Scientist: Our target is a cyclic nucleotide-binding domain-containing protein from the Rhizobium/Agrobacterium group, and the design is a 94-residue minibinder.

The target sequence is: MSLNDEVMLLRQVPYFGRIDACKLKLLAFTSSRVCYEPGQTIFHQGDASEAAYVVLRGTADIVATAPGGEMIIGEASAGTMIGEMCLVSDAPRVSTVRATSVLELLRIPRDSFLRLIADNPRMSFEFSRALAETIRDKAAGLARQLARRPERIV

The starting binder is: SSYEEELKAALKEAAKILIEYNENMIQLIDILIEENKDDPKKVKKLEKFKKDAIKSLKKAKKSAEDEDIVKNKDEFIKNVSMIYKFDFELIILQ

In silico complex, binder last:
Amino acid sequence: MSLNDEVMLLRQVPYFGRIDACKLKLLAFTSSRVCYEPGQTIFHQGDASEAAYVVLRGTADIVATAPGGEMIIGEASAGTMIGEMCLVSDAPRVSTVRATSVLELLRIPRDSFLRLIADNPRMSFEFSRALAETIRDKAAGLARQLARRPERIV
Amino acid sequence: SSYEEELKAALKEAAKILIEYNENMIQLIDILIEENKDDPKKVKKLEKFKKDAIKSLKKAKKSAEDEDIVKNKDEFIKNVSMIYKFDFELIILQ
């Protein structure tokens, strides 16, 4: 896969859609490529959160441990970002990610990303906007859940 | 610079939205506590979740009023990261 193809996939990530191609090429160039076989785990719930991943090729399940066992809470495919919490925090992984096919990932180290953001005010602004949009989408989802609940009478 | 002012405005807006998120989350947790009142173990987990959401709400309110939020960006972004934990907890406790 060419660097230009990787940049095109990076643009599908909400955080990166408005960042110019030169900066995305730099991000891709300074990142590593890792491959997994079906059934292999990229990281486990509770692991140290040191990198985010962008799917270049293949598929994975996002898995949570619930009281009744494992629960699939999401899926990832080409252009999907996995483990993006590390870009905003060093907290442990909240979920497990497991390959469901041959899986090719771009591994973005947290420190490399944060250095790039720190050096580029436009990129920092676009990242902050994408973060605000993520929060807005989640807040809207919660508001819809609340609207569907029966009213309570005190 | 204009980027610095734009960044400050974006972070302050994100803080206000994070307030709304946590307020809605706390309200939903209260509903879930009542729905599950006959399951003491689940209620205990929901009350822990509520305490974490209240703590995040207090931090978000402080950030929304912080004129130095750009200097304090890392602390604010760490608080934002709690939405990933809270979404996960909501899925498994709902």

What is the site like?

Colleague: It is mostly helical. Binder helix 1 runs along the target from P121 to R149, while helix 3 also reaches target residues such as V88, A64 and I73. All the structures and effects we discuss are a model's predictions, plausible but unconfirmed by experiment.

Scientist: Let's call the best design so far the template. What happens in the first round, with E6K/I92V?

Colleague: Computed binding goes up sharply, and both mutations enter the template. In helix 1, K6 rests against target F125, which the glutamate only grazed, and binder L7 gains contact with target S124. In helix 3, V92 gives up the isoleucine's packing on target A66 and just brushes A64. Lysine's long aliphatic stem may suit the aromatic ring, but neither mutation can be credited alone.

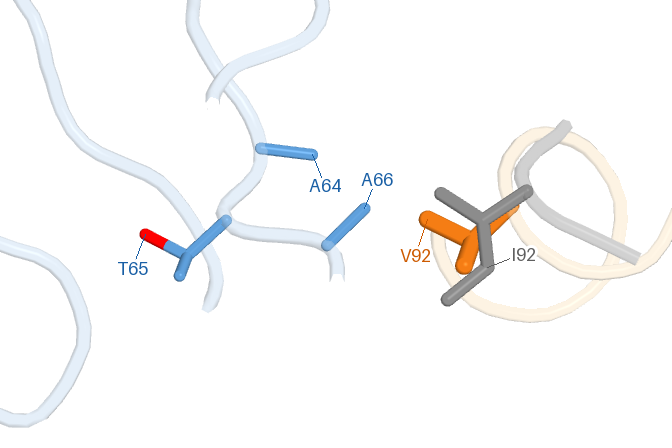
I92V is shown near target A64, T65 and A66, with the old side chain gray, the new one orange and target residues blue. These views use one predicted model apiece and draw its polar contacts as dashes; some don't hold up in repeat predictions, and the text doesn't count them.

Scientist: What about S81Y/F88W, both in helix 3?

Colleague: The modelled interaction gets much weaker. Y81 keeps the serine's target neighbours, V88 and S89, and adds M85, F127 and L131. W88 stays on target A64 but trades I73 and V94 for Q45 and T65. Between them, binder Y84 loses its hydrogen bond and packing with target E84, so the larger rings may be displacing the helix.

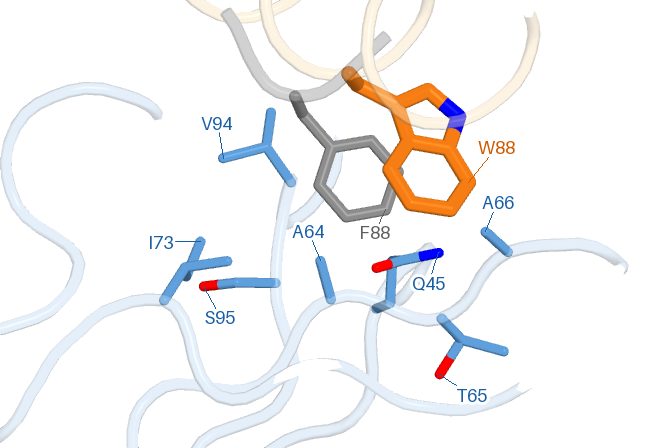
F88W is shown with target residues including Q45, A64, I73 and V94.

Scientist: And I77L, in the same helix?

Colleague: Computed binding goes up, so L77 is carried forward. Both side chains lie against target V88, and binder S81 loses its packing there. The contacts don't explain the gain, though leucine's different branching may fit more comfortably.

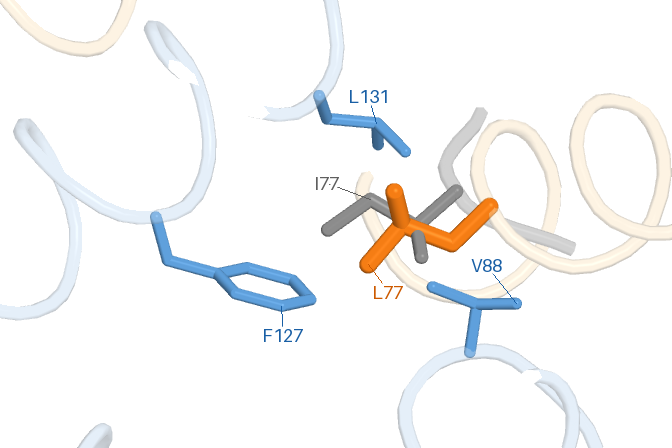
I77L is shown with target V88, F127 and L131.

Scientist: How does E20I fare in helix 1?

Colleague: It makes the modelled interaction far weaker, and E20 stays. The glutamate lies against target A139, which isoleucine hardly reaches, and binder Q94 loses its hydrogen bond to target Q145. A flexible, unbranched stem may cover this alanine better than a more hydrophobic but branched one.

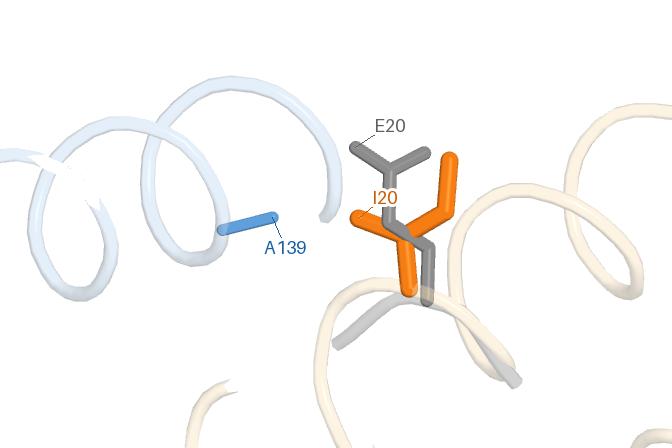
E20I is shown beside target A139.

Scientist: What does the neighbouring mutation Y21L do?

Colleague: Computed binding goes down steeply. Leucine touches the same target residues as tyrosine, K138, A139 and L142, but binder E20 comes off A139 and binder N24 loses its hydrogen bond to that residue's backbone. The broad ring probably helps keep its neighbours in position.

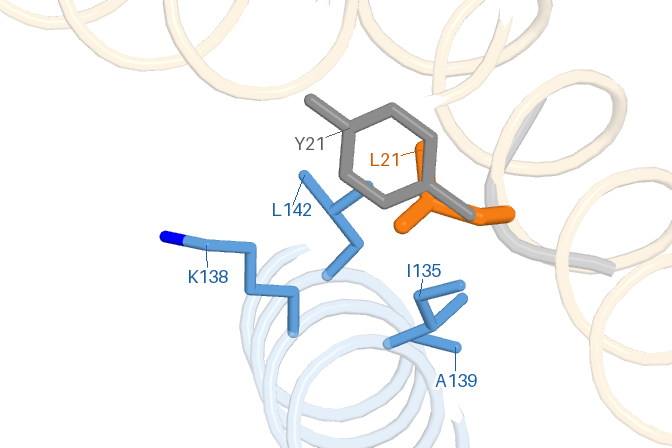
Y21L is shown with target I135, K138, A139 and L142.

Scientist: And L32W, farther along helix 1?

Colleague: The modelled interaction is much weaker. Leucine only skims target R149, and tryptophan does little more against Q145 and R149. Meanwhile Q94, at the binder's tail, loses its hydrogen bonds to both, which suggests that the bulky ring disturbs the tail.

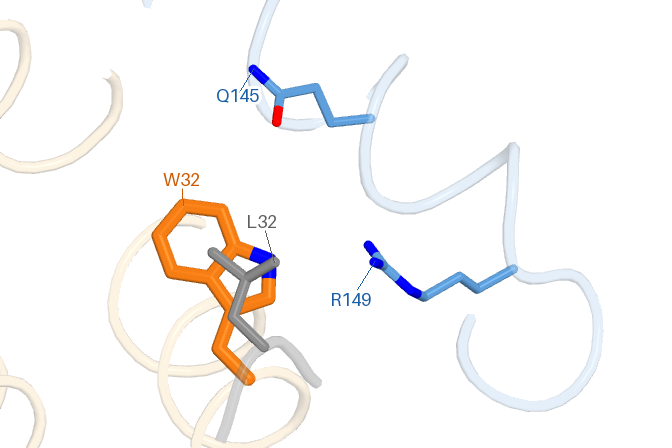
L32W is shown with target Q145 and R149.

Scientist: This round spans helices 1 and 3, with A10G/L77K. What is the result?

Colleague: Computed binding drops a long way. A10 sits against target F125 and S128, whereas glycine holds no lasting contact, and binder A14 and I17 both leave target A132. K77 still meets target V88 but brings a charge to a hydrophobic neighbour. That charge, the missing methyl group or glycine's tendency to loosen helices could each contribute.

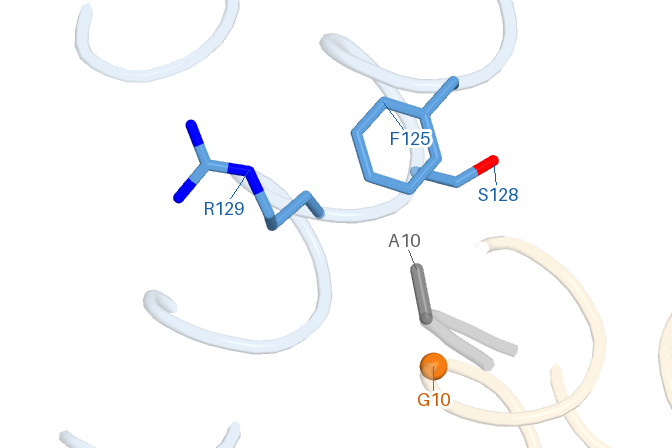
A10G is shown with target F125, S128 and R129.

Scientist: What about K6V/I17R, both in helix 1?

Colleague: Computed binding is essentially unchanged, and the template is kept. Valine covers target F125 as lysine does. R17 retains target I135 and R136 but loses A132 and places its positive charge near that of R136; binder E20 also leaves target A139. Both positions may be tolerant, or the effects may cancel.

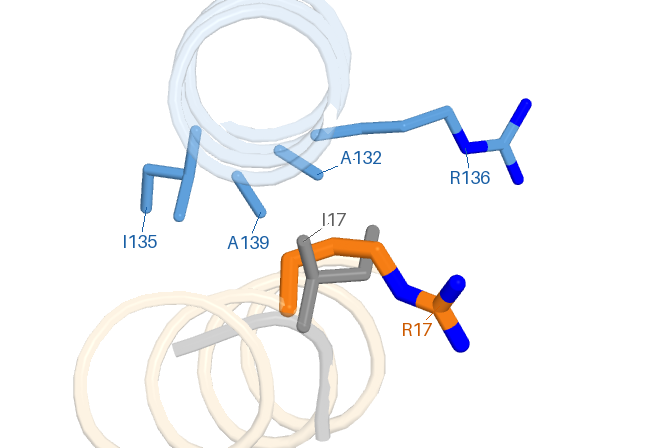
I17R is shown with target A132, I135, R136 and A139.

Scientist: And Y3D/E20K, along the same helix?

Colleague: Together they weaken the modelled interaction greatly. Y3 spreads over target P121, R122 and F125, while aspartate merely grazes P121. K20 loses target A139 and finds no stable partner. Across the interface, binder Y84 loses its hydrogen bond to target Y15. Both mutated positions shed packing, so the blame can't be apportioned.

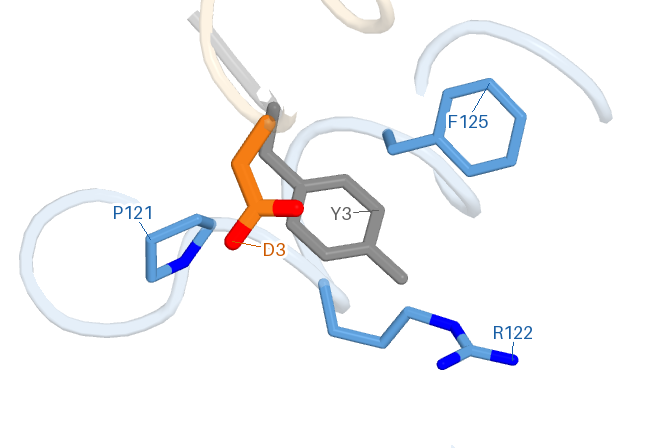
Y3D is shown with target P121, R122 and F125.

Scientist: What comes of E35D, toward the end of helix 1?

Colleague: Computed binding holds about level, so the template keeps E35. Either acid forms a salt bridge with target R149, although binder Q94 loses its hydrogen bond to target Q145. Charge seems to matter more than length here.

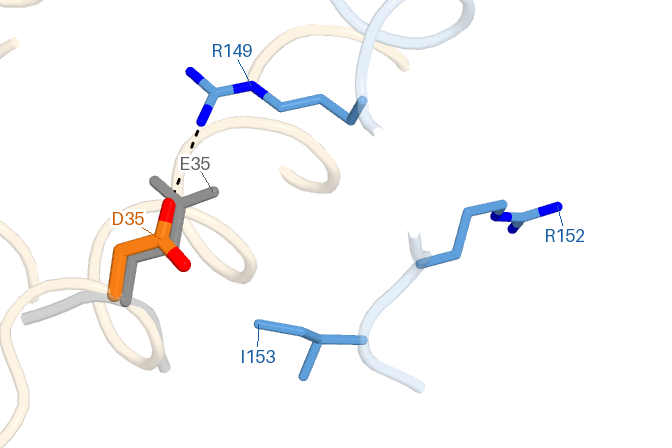
E35D is shown with target R149, R152 and I153.

Scientist: How does the round with L28I/D87L go?

Colleague: Computed binding goes far down. In the template, L28 in helix 1 nestles against target Q145, L146 and R149, and D87 in helix 3 forms a salt bridge with target K138. The variant can't be placed reliably on the target, so its contacts are unknown. Leucine cannot make that bridge, but the altered branching at 28 might also matter.

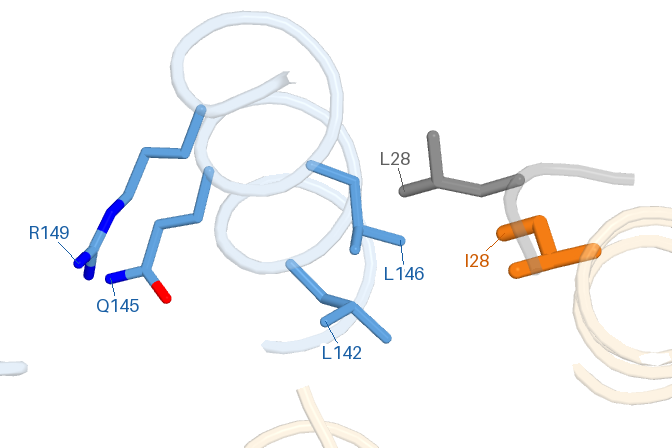
L28I is shown with target L142, Q145, L146 and R149.

Scientist: And N24S/M25R, side by side in helix 1?

Colleague: The modelled interaction gets far weaker. N24 hydrogen-bonds to the backbone of target A139 and touches L142 and L146; the shorter serine keeps only L142. M25 also leans on L142, which arginine scarcely meets. The pair probably suffers from both the lost bond and poorer cover for these leucines.

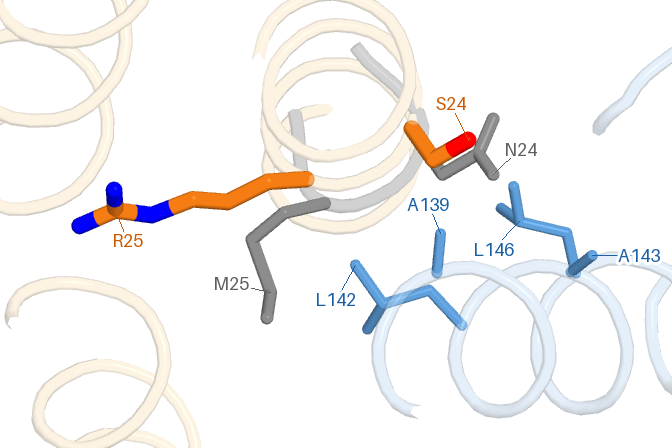
N24S and M25R are shown with target A139, L142, A143 and L146.

Scientist: What does Y3E do, at the start of helix 1?

Colleague: It sends computed binding down sharply. Glutamate makes a salt bridge with target R122 but gives up the ring's packing across P121, R122 and F125. Binder A10 also comes away from target F125 and S128. Complementary charge apparently can't replace an aromatic surface here, which fits the round containing Y3D.

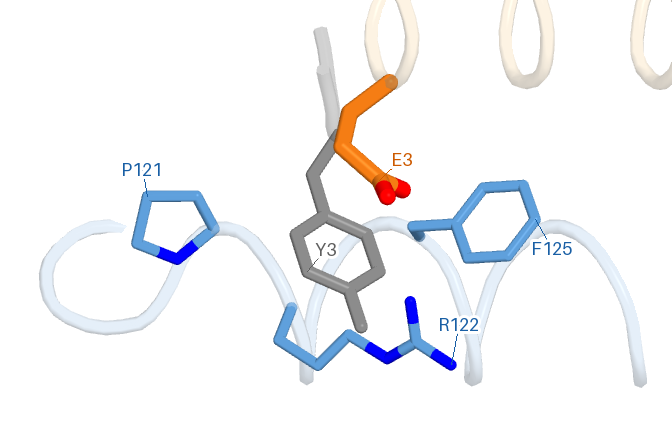
Y3E is shown with target P121, R122 and F125.

Scientist: And K78Y, in helix 3?

Colleague: The modelled interaction gets weaker. Lysine only brushes target V88 and S89, while tyrosine settles onto S89. In helix 1, however, I17 leaves target A132, and E20 and N24 lose their contacts with target A139. Closer contact along one helix may come at the other's expense.

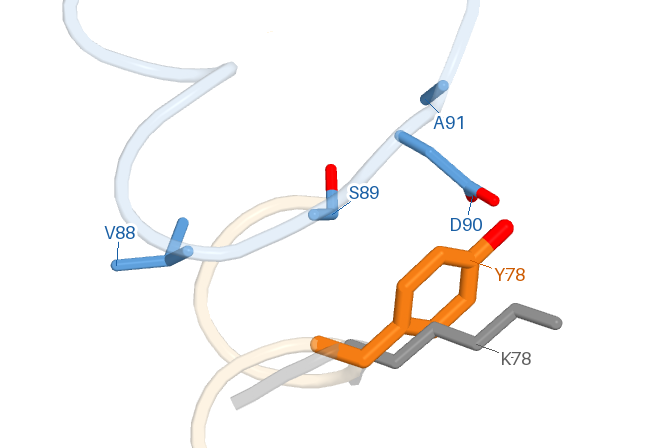
K78Y is shown with target V88, S89, D90 and A91.

Scientist: What about I17N, midway along helix 1?

Colleague: Computed binding rises, and N17 joins the template. Like isoleucine, asparagine lies against target I135 and R136, but it replaces packing on A132 with a hydrogen bond to its backbone. Binder A10 gains target R129, and binder E13 exchanges its salt bridge with target R136 for contact with A132. The new hydrogen bond, which neither isoleucine nor arginine makes here, plausibly explains the gain.

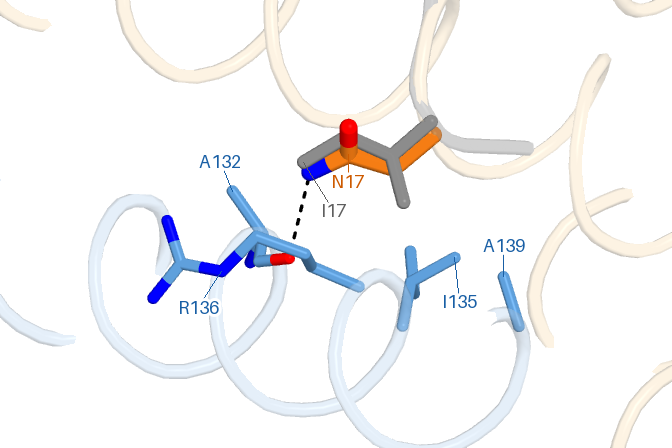
I17N is shown with target A132, I135, R136 and A139.

Scientist: Which design is best overall?

Colleague: The one carrying E6K/I17N/I77L/I92V. Its computed binding is far stronger than the start's, and its interface is predicted with confidence.

Its sequence is: SSYEEKLKAALKEAAKNLIEYNENMIQLIDILIEENKDDPKKVKKLEKFKKDAIKSLKKAKKSAEDEDIVKNKDEFLKNVSMIYKFDFELIVLQ

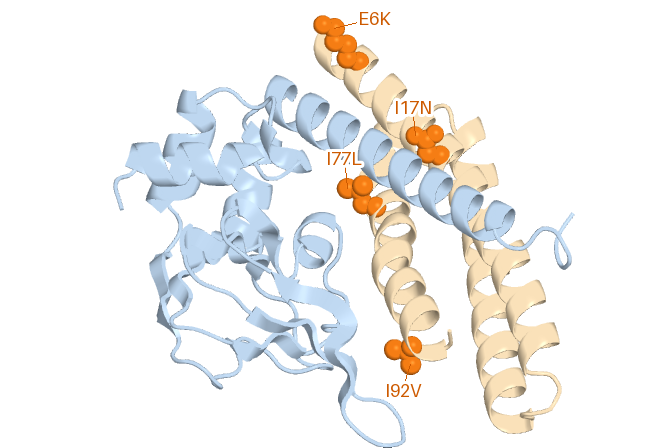
The final complex is shown with the target pale blue, the binder pale orange and side chains that differ from the start as orange spheres.

Scientist: So what does this target want from a binder?

Colleague: Along binder helix 1, the predictions favor aromatic rings at 3 and 21, against target F125 and L142, glutamate at 20 over target A139, and asparagine at 17 to reach the target backbone. Paired mutations suggest, less directly, keeping K6, A10, N24, M25 and L28. Either acid serves at 35, opposite target R149.

In helix 3 they favor leucine at 77, against target V88. The best design also keeps a small S81, Y84 hydrogen-bonded to target Y15 and E84, D87 paired with target K138, and F88 on the hydrophobic patch around target I73. The predictions argue against acids at 3, added bulk at 32 or 78, and enlarging 81 and 88 together, since new contacts there tend to cost existing ones elsewhere.